Designing a minibinder against a bacterial KilA-N DNA-binding domain-containing protein

Target sequence: MEWIKNKDEMMIVNQEFLASRIYTIRGQKVMIDFELAEIYGYETKRFNEQVKNNIEKFDDDFRFQLTKDEWEFLRSKFSTSKPEAGSGGRRYLPFAFTEQGIYMLMTVLKGELAVKQSKALIWTF

Starting binder sequence: ELSEEELEEYERLKEKLEEAMRESRKKSKEAENGGPEAQRRARAAKARLKEVMAEMRAFLMRLPQ

Structure prediction before any mutation:
């Protein structure tokens, strides 16, 4: 897996990039775990490990796993290659993070990108 | 890039956010088998959480680009 990295830890994402990654599921705006991982500069596996290590902070109001139908519907809207989380017949269904969940991520994720990327995400929501 | 003062405020707001989230989760748990009063307390705790989220949002929007 390849991710874009800035040595000054300033990965500038534009508003259009972020807005295209906000979906409506179950009547609320969410973002998907592997896209959040990319935005924060994590491998998806490492991102999910950080959440798992703090799982007591995340209930269904903050984070929920997509159903197969929700994921298949969402995949039909992608114009690019399949996400790793949903490819290859794996049983892993991605997690969706609500706005509250993104605020909770700010208290969990470490790194010098956290403030800048959190500001961009929150501004876009 | 944050000033010392801005960093202190950011850390304070994160702590406040964690407290509000913890309280909201606690009240929601109590409401699962509670009556109307427990449910009202859960709604109040979630409203408080949203207020703290708005406070953090306002802080972040004041920061320089």
């Amino acid at each position: 897996m390849e991710w874009i990295k800035n040595k000054d830890e300033m990965m500038i994402v534009n508003q259009e990039f972020l807005a295209s990654r906000i979906y409506t599921i179950r009547g609320q705006k969410v973002m998907i775990d592997f896209e959040l991982a990319e935005i924060y500069g994590y491998e998806t596996k490492r991102f999910n490990e950080q959440v798992k290590n703090n799982i007591e902070k995340f209930d269904d109001d903050f984070r929920f796993q997509l159903t197969k139908d929700e994921w298949e519907f969402l995949r039909s809207k992608f114009s690019t290659s399949k996400p790793e989380a949903g490819s290859g017949g794996r049983r892993y269904l991605p997690f969706a993070f609500t706005e509250q969940g993104i605020y909770m991520l700010m208290t969990v994720l470490k790194g010098e990108l956290a403030v800048k990327q959190s500001k961009a995400l929150i501004w876009t929501f | 890039e944050l000033s010392e003062e801005e960093l202190e405020e950011y850390e304070r707001l994160k702590e406040k956010l964690e407290e509000a989230m913890r309280e909201s989760r606690k009240k929601s748990k109590e409401a699962e088998n509670g009556g109307p009063e427990a449910q009202r307390r859960a709604r109040a705790a979630k409203a408080r959480l949203k207020e703290v989220m708005a406070e953090m949002r306002a802080f972040l929007m004041r920061l320089p680009q």

All structures and outcomes here come from a structural model, so they are plausible predictions that no experiment has confirmed.

1. The first candidate changes binder Glu18 to Leu, and the edit is predicted to be harmless. In the first helix, the glutamate forms a salt bridge with the target's Lys57 and rests against its Thr107. Leucine gives up the charge pair but lies against target Lys57 and Met104, which may compensate. The starting sequence remains the working design.

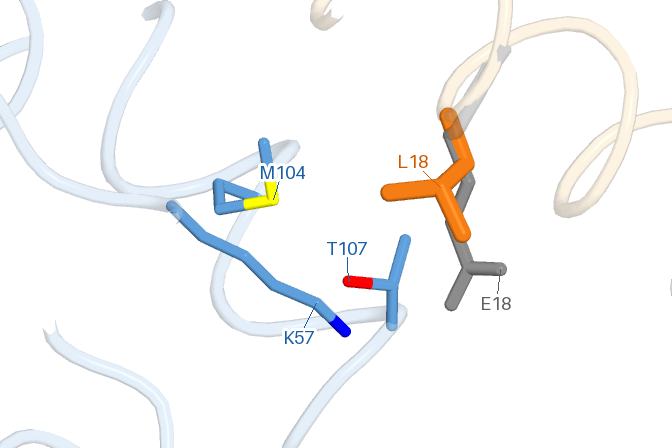
Glu18 to Leu beside Lys57, Met104 and Thr107, with the old side chain gray, the new one orange and target residues blue. Dashes in these pictures mark polar contacts in a single prediction; the text follows the consensus of the predictions, so the two can differ.

2. Binder Leu17 to Tyr ranks lower. This first-helix leucine leans on the target's Tyr103. Tyrosine keeps that contact, reaches target Met104 and hydrogen-bonds to the backbone of target Gln100. Farther away, though, binder Leu60 loses its backbone hydrogen bond to target Lys119, and other contacts shift, so the larger, more polar ring may unsettle the fit. Leucine stays.

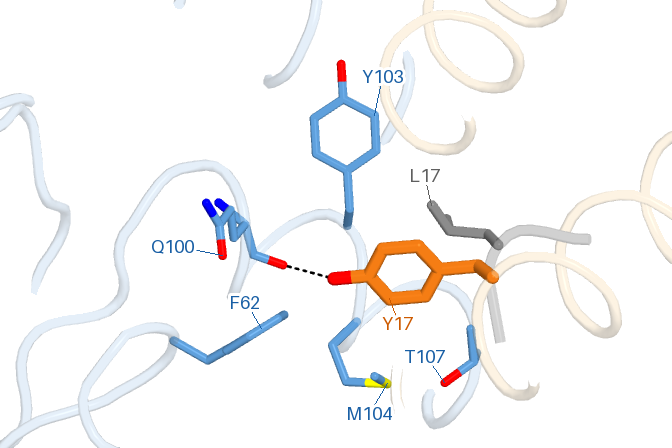
Leu17 to Tyr, with the target's Gln100, Tyr103 and Met104.

3. Changing Glu1 to Ser, at the binder's N-terminus, is predicted to strengthen binding. The glutamate only grazes the target's Lys116, and the serine only grazes its Glu112, so the contacts explain little. Removing a negative charge near that target glutamate may help. Ser1 enters the working design.

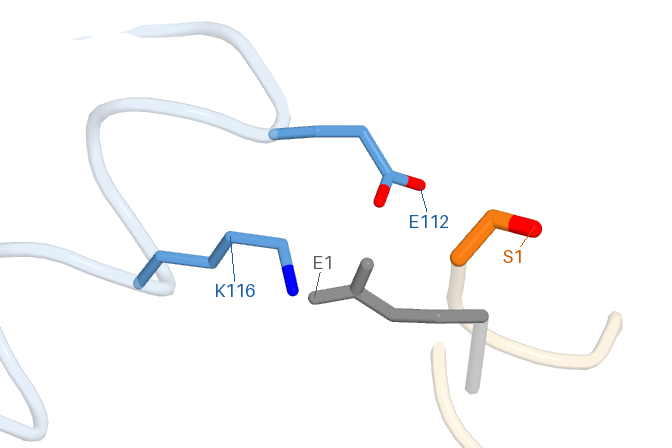
Glu1 to Ser near the target's Glu112 and Lys116.

4. With Leu63 to Glu, in the C-terminal tail, the binder is less likely to bind, by the model. The backbone of Leu63 hydrogen-bonds to the target's Lys119, whereas the glutamate makes no lasting contact with the target. The side chain may matter for holding the tail in position, and leucine is retained.

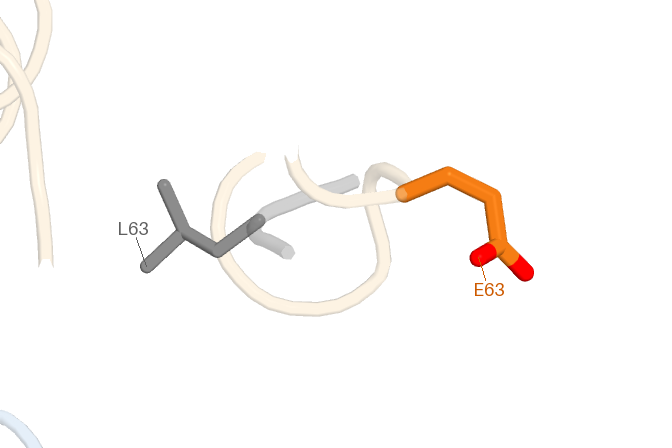
Leu63 to Glu, with the old binder laid onto the new pose and no target residue close enough to draw.

5. Binder Leu17 to Gln is predicted to be harmful. Glutamine trades leucine's nonpolar contact with the target's Tyr103 for a hydrogen bond to that residue's backbone, and binder Met56 loses touch with the same tyrosine. Both polar replacements at position 17 gain a hydrogen bond yet fare worse, suggesting that plain hydrophobic contact matters more here. The edit is dropped.

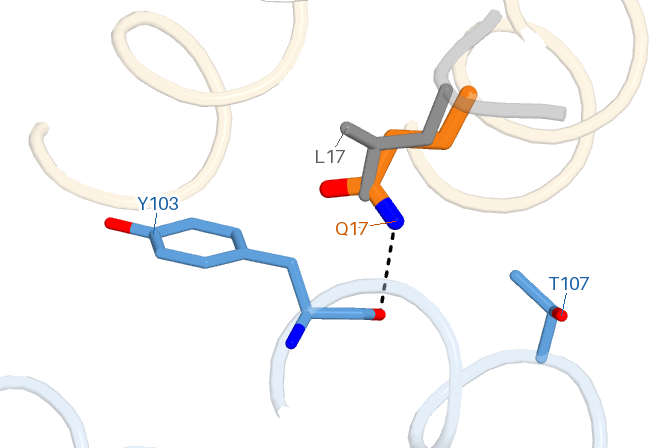
Leu17 to Gln beside the target's Tyr103 and Thr107.

6. Met53 to Glu, in the binder's second helix, is predicted to weaken binding. Methionine spreads across the target's Glu99, Gln100 and Tyr103, while glutamate keeps only Tyr103. A carboxylate is probably a poor substitute for a flexible, nonpolar chain beside an aromatic ring and another acid. Met53 stays.

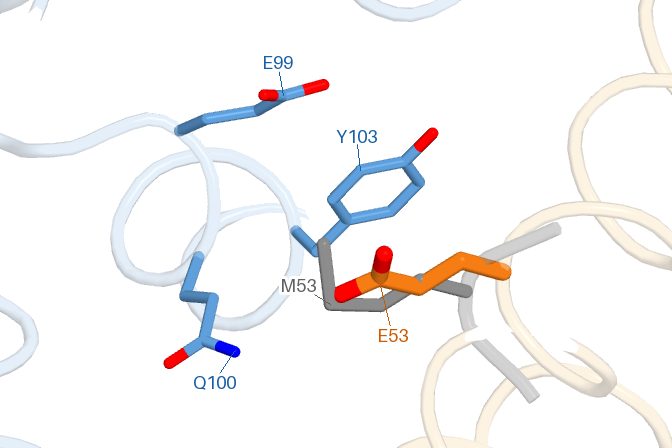
Met53 to Glu, with the target's Glu99, Gln100 and Tyr103.

7. The candidate carrying binder Leu60 to Tyr ranks lower. Late in the second helix, leucine sits against the target's Met106 and Lys119. Tyrosine touches both and adds target Val115, Ser118 and Ile122, but binder Met56 loses its contact with Met106. The ring may be too bulky for the site despite its wider reach, and the working design keeps leucine.

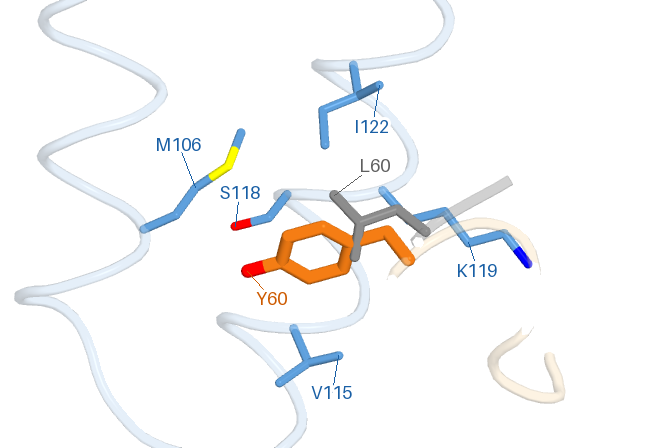
Leu60 to Tyr among the target's Met106, Val115, Ser118, Lys119 and Ile122.

8. Binder Leu7 to Trp is predicted to be helpful. From its place early in the first helix, leucine makes no consistent contact with the target. The larger indole reaches the target's Gly111, Glu112 and Val115. Glycine has no side chain, which probably lets a flat ring settle close and extend the interface. Trp7 is carried forward.

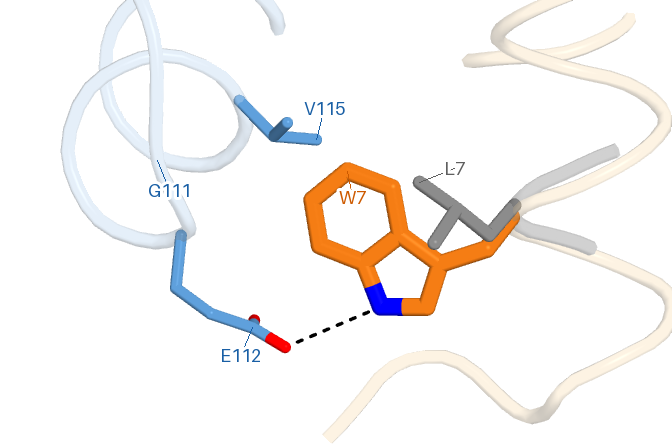
Leu7 to Trp against the target's Gly111, Glu112 and Val115.

9. Reversing a binder charge with Glu18 to Lys leaves the ranking about level. The salt bridge to the target's Lys57 becomes a close approach of like charges, while contact with target Thr107 persists. Binder Arg25 also loses its hydrogen bond to the backbone of target Glu56. Since leucine is tolerated too, the salt bridge seems to contribute little. Glu18 remains.

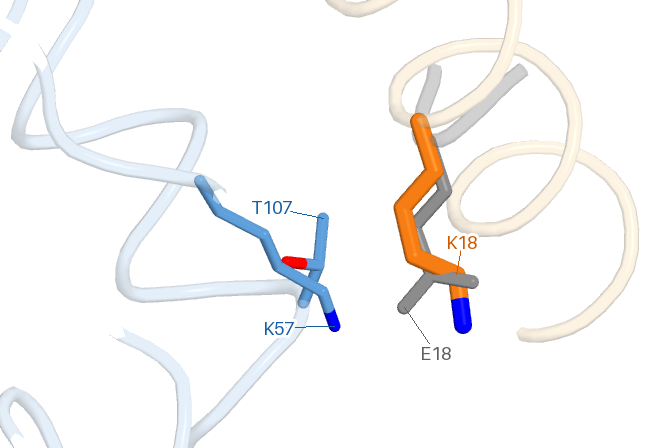
Glu18 to Lys near the target's Lys57 and Thr107.

10. Binder Trp7 to Arg is predicted to weaken binding. Where tryptophan covers the target's Gly111, Glu112 and Val115, arginine just brushes Val115 and forms no salt bridge with Glu112. This patch appears to favor a broad ring over a long charged chain, so Trp7 is kept.

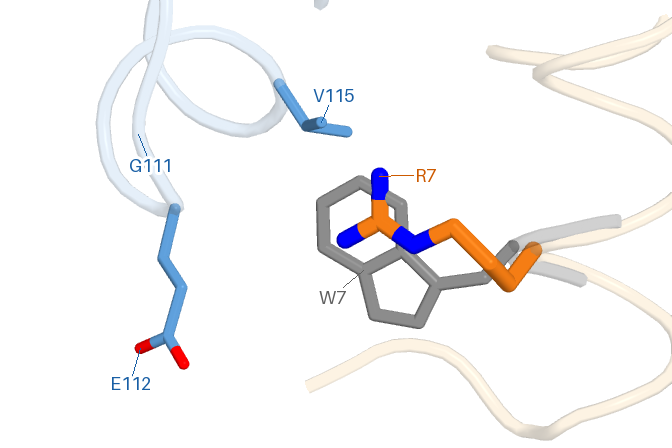
Trp7 to Arg, with the target's Gly111, Glu112 and Val115.

11. Met53 to His makes the binder much less likely to bind, by the model. Both side chains touch the target's Gln100 and Tyr103, so the contacts do not account for the drop. Taken with the glutamate result, it suggests that this spot needs methionine's pliable, nonpolar chain. The edit is discarded.

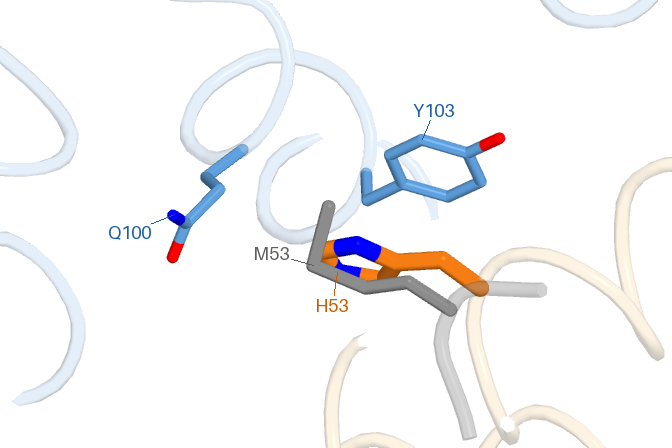
Met53 to His beside the target's Gln100 and Tyr103.

12. Leu49 to Gln, in the binder's second helix, ranks higher. Leucine only skims the target's Phe62 and Gln100, but glutamine hydrogen-bonds to Gln100. Binder Lys46 gains a hydrogen bond to the same residue and binder Met21 comes into contact with it, while binder Glu18 leaves target Thr107. Satisfying the target's amide plausibly explains the gain. Gln49 joins the working design.

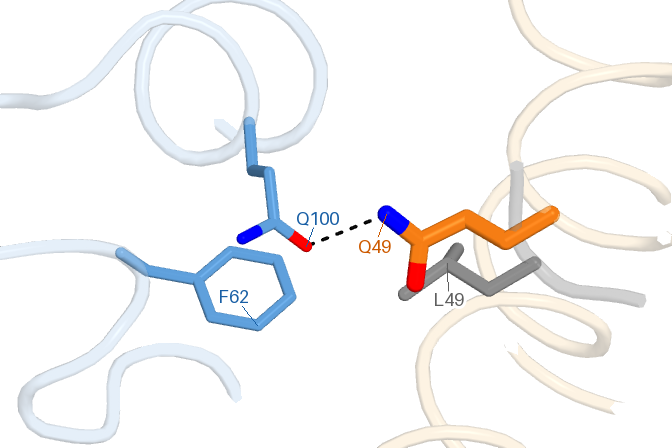
Leu49 to Gln near the target's Phe62 and Gln100.

13. Binder Met21 to His is predicted to be harmless. This first-helix methionine lies against the target's Phe62, Gln100 and Met104. Histidine keeps Met104, meets target Lys57 and hydrogen-bonds to the backbone of target Glu56. Its binder neighbors rearrange, with Leu17 moving from target Tyr103 to Thr107, and Arg25 from target Lys57 to Glu56. Gains and losses seem to cancel, and methionine stays.

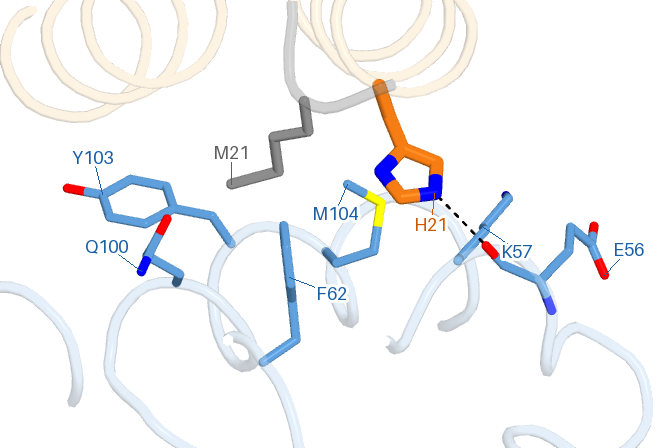
Met21 to His, with the target's Glu56, Lys57, Phe62, Gln100 and Met104.

14. Shortening the binder's C-terminal residue, Gln65 to Asn, makes no real difference to the ranking. A glancing contact with the target's Lys116 gives way to one with its Lys119. Neither amide seems to do much, and the working design is unchanged.

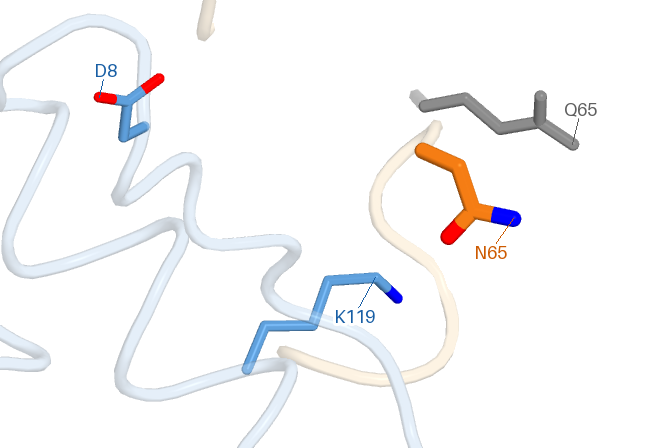
Gln65 to Asn, with the target's Asp8 and Lys119.

15. Leu2 to Ile, in the binder's N-terminal loop, is predicted to be neutral. Both isomers rest on the target's Val115, and isoleucine also touches its Glu112. Either aliphatic shape apparently serves, so Leu2 is left in place.

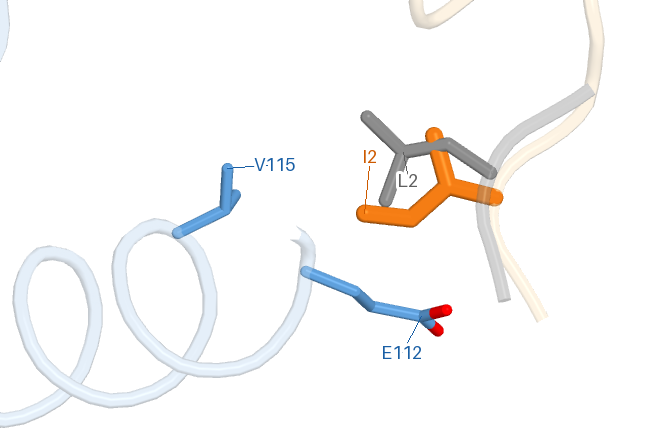
Leu2 to Ile beside the target's Glu112 and Val115.

16. Binder Leu63 to Tyr is predicted to be very harmful. The backbone hydrogen bond to the target's Lys119 survives, and the ring adds contact with target Val115, so the contacts leave the loss unexplained. As glutamate also fares worse, leucine may suit the local shape of the tail in a way that neither replacement does. It stays.

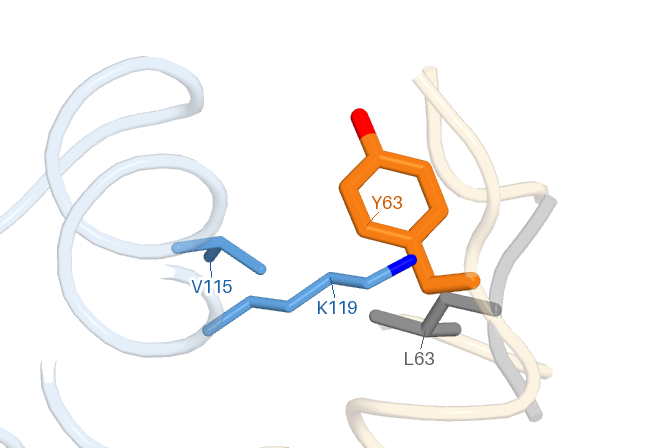
Leu63 to Tyr, with the target's Val115 and Lys119.

17. A candidate with Pro64 to His in the binder's tail ranks about the same. Neither residue holds a contact with the target, which fits the lack of effect. The edit is not adopted.

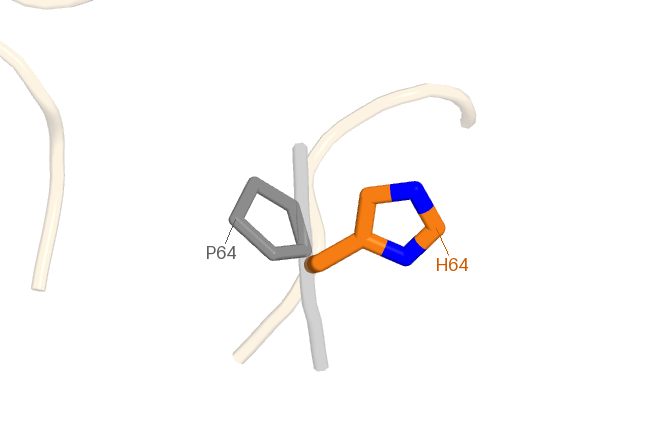
Pro64 to His, with no target residue close enough to draw.

18. Binder Leu60 to Glu is predicted to weaken binding sharply. Glutamate still lies against the target's Lys119 and gains a backbone hydrogen bond to it, but forms no salt bridge and loses leucine's contact with target Met106. Binder Met56 also parts from target Tyr103. Alongside the tyrosine result, this points to a site that prefers a medium-sized, nonpolar side chain. Leu60 is retained.

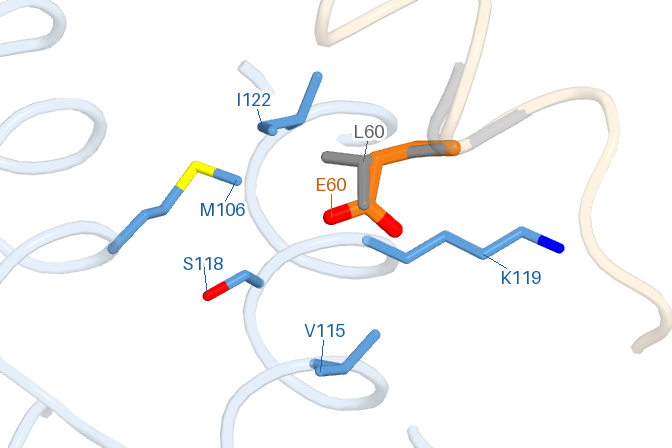
Leu60 to Glu among the target's Met106, Val115, Lys119 and Ile122.

The best design overall is candidate 12, which combines Glu1 to Ser, Leu7 to Trp and Leu49 to Gln. It ranks far above the starting binder, and its interface is predicted with confidence.

Final binder sequence: SLSEEEWEEYERLKEKLEEAMRESRKKSKEAENGGPEAQRRARAAKARQKEVMAEMRAFLMRLPQ

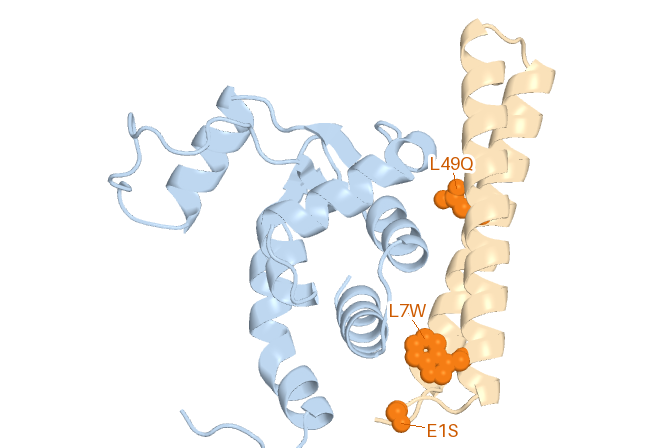
The whole final complex, with the target pale blue, the binder pale orange and side chains that differ from the start as orange spheres.

Against this target, the predictions favor a nonpolar core, with binder Leu17, Met53 and Met56 around the target's Tyr103, and binder Met56 and Leu60 on its Met106. On one flank they favor a broad aromatic at binder position 7, covering target Gly111, Glu112 and Val115. On the other they favor a hydrogen-bonding amide at position 49, which joins binder Lys46 in engaging target Gln100. Leucine is preferred at position 63, where the backbone meets target Lys119, and serine over glutamate at position 1. Binder Arg57 and Met61 reach target Ile122 and Trp123, though their importance, like that of Met56, is untested.

Binder positions 2, 18, 21, 64 and 65 accept the replacements tried, and the salt bridge to target Lys57 appears dispensable. The predictions argue against polar, charged or ring-bearing substitutes at positions 17, 53, 60 and 63, even when they bring extra contacts or a new hydrogen bond, and against giving up the tryptophan at position 7 for arginine.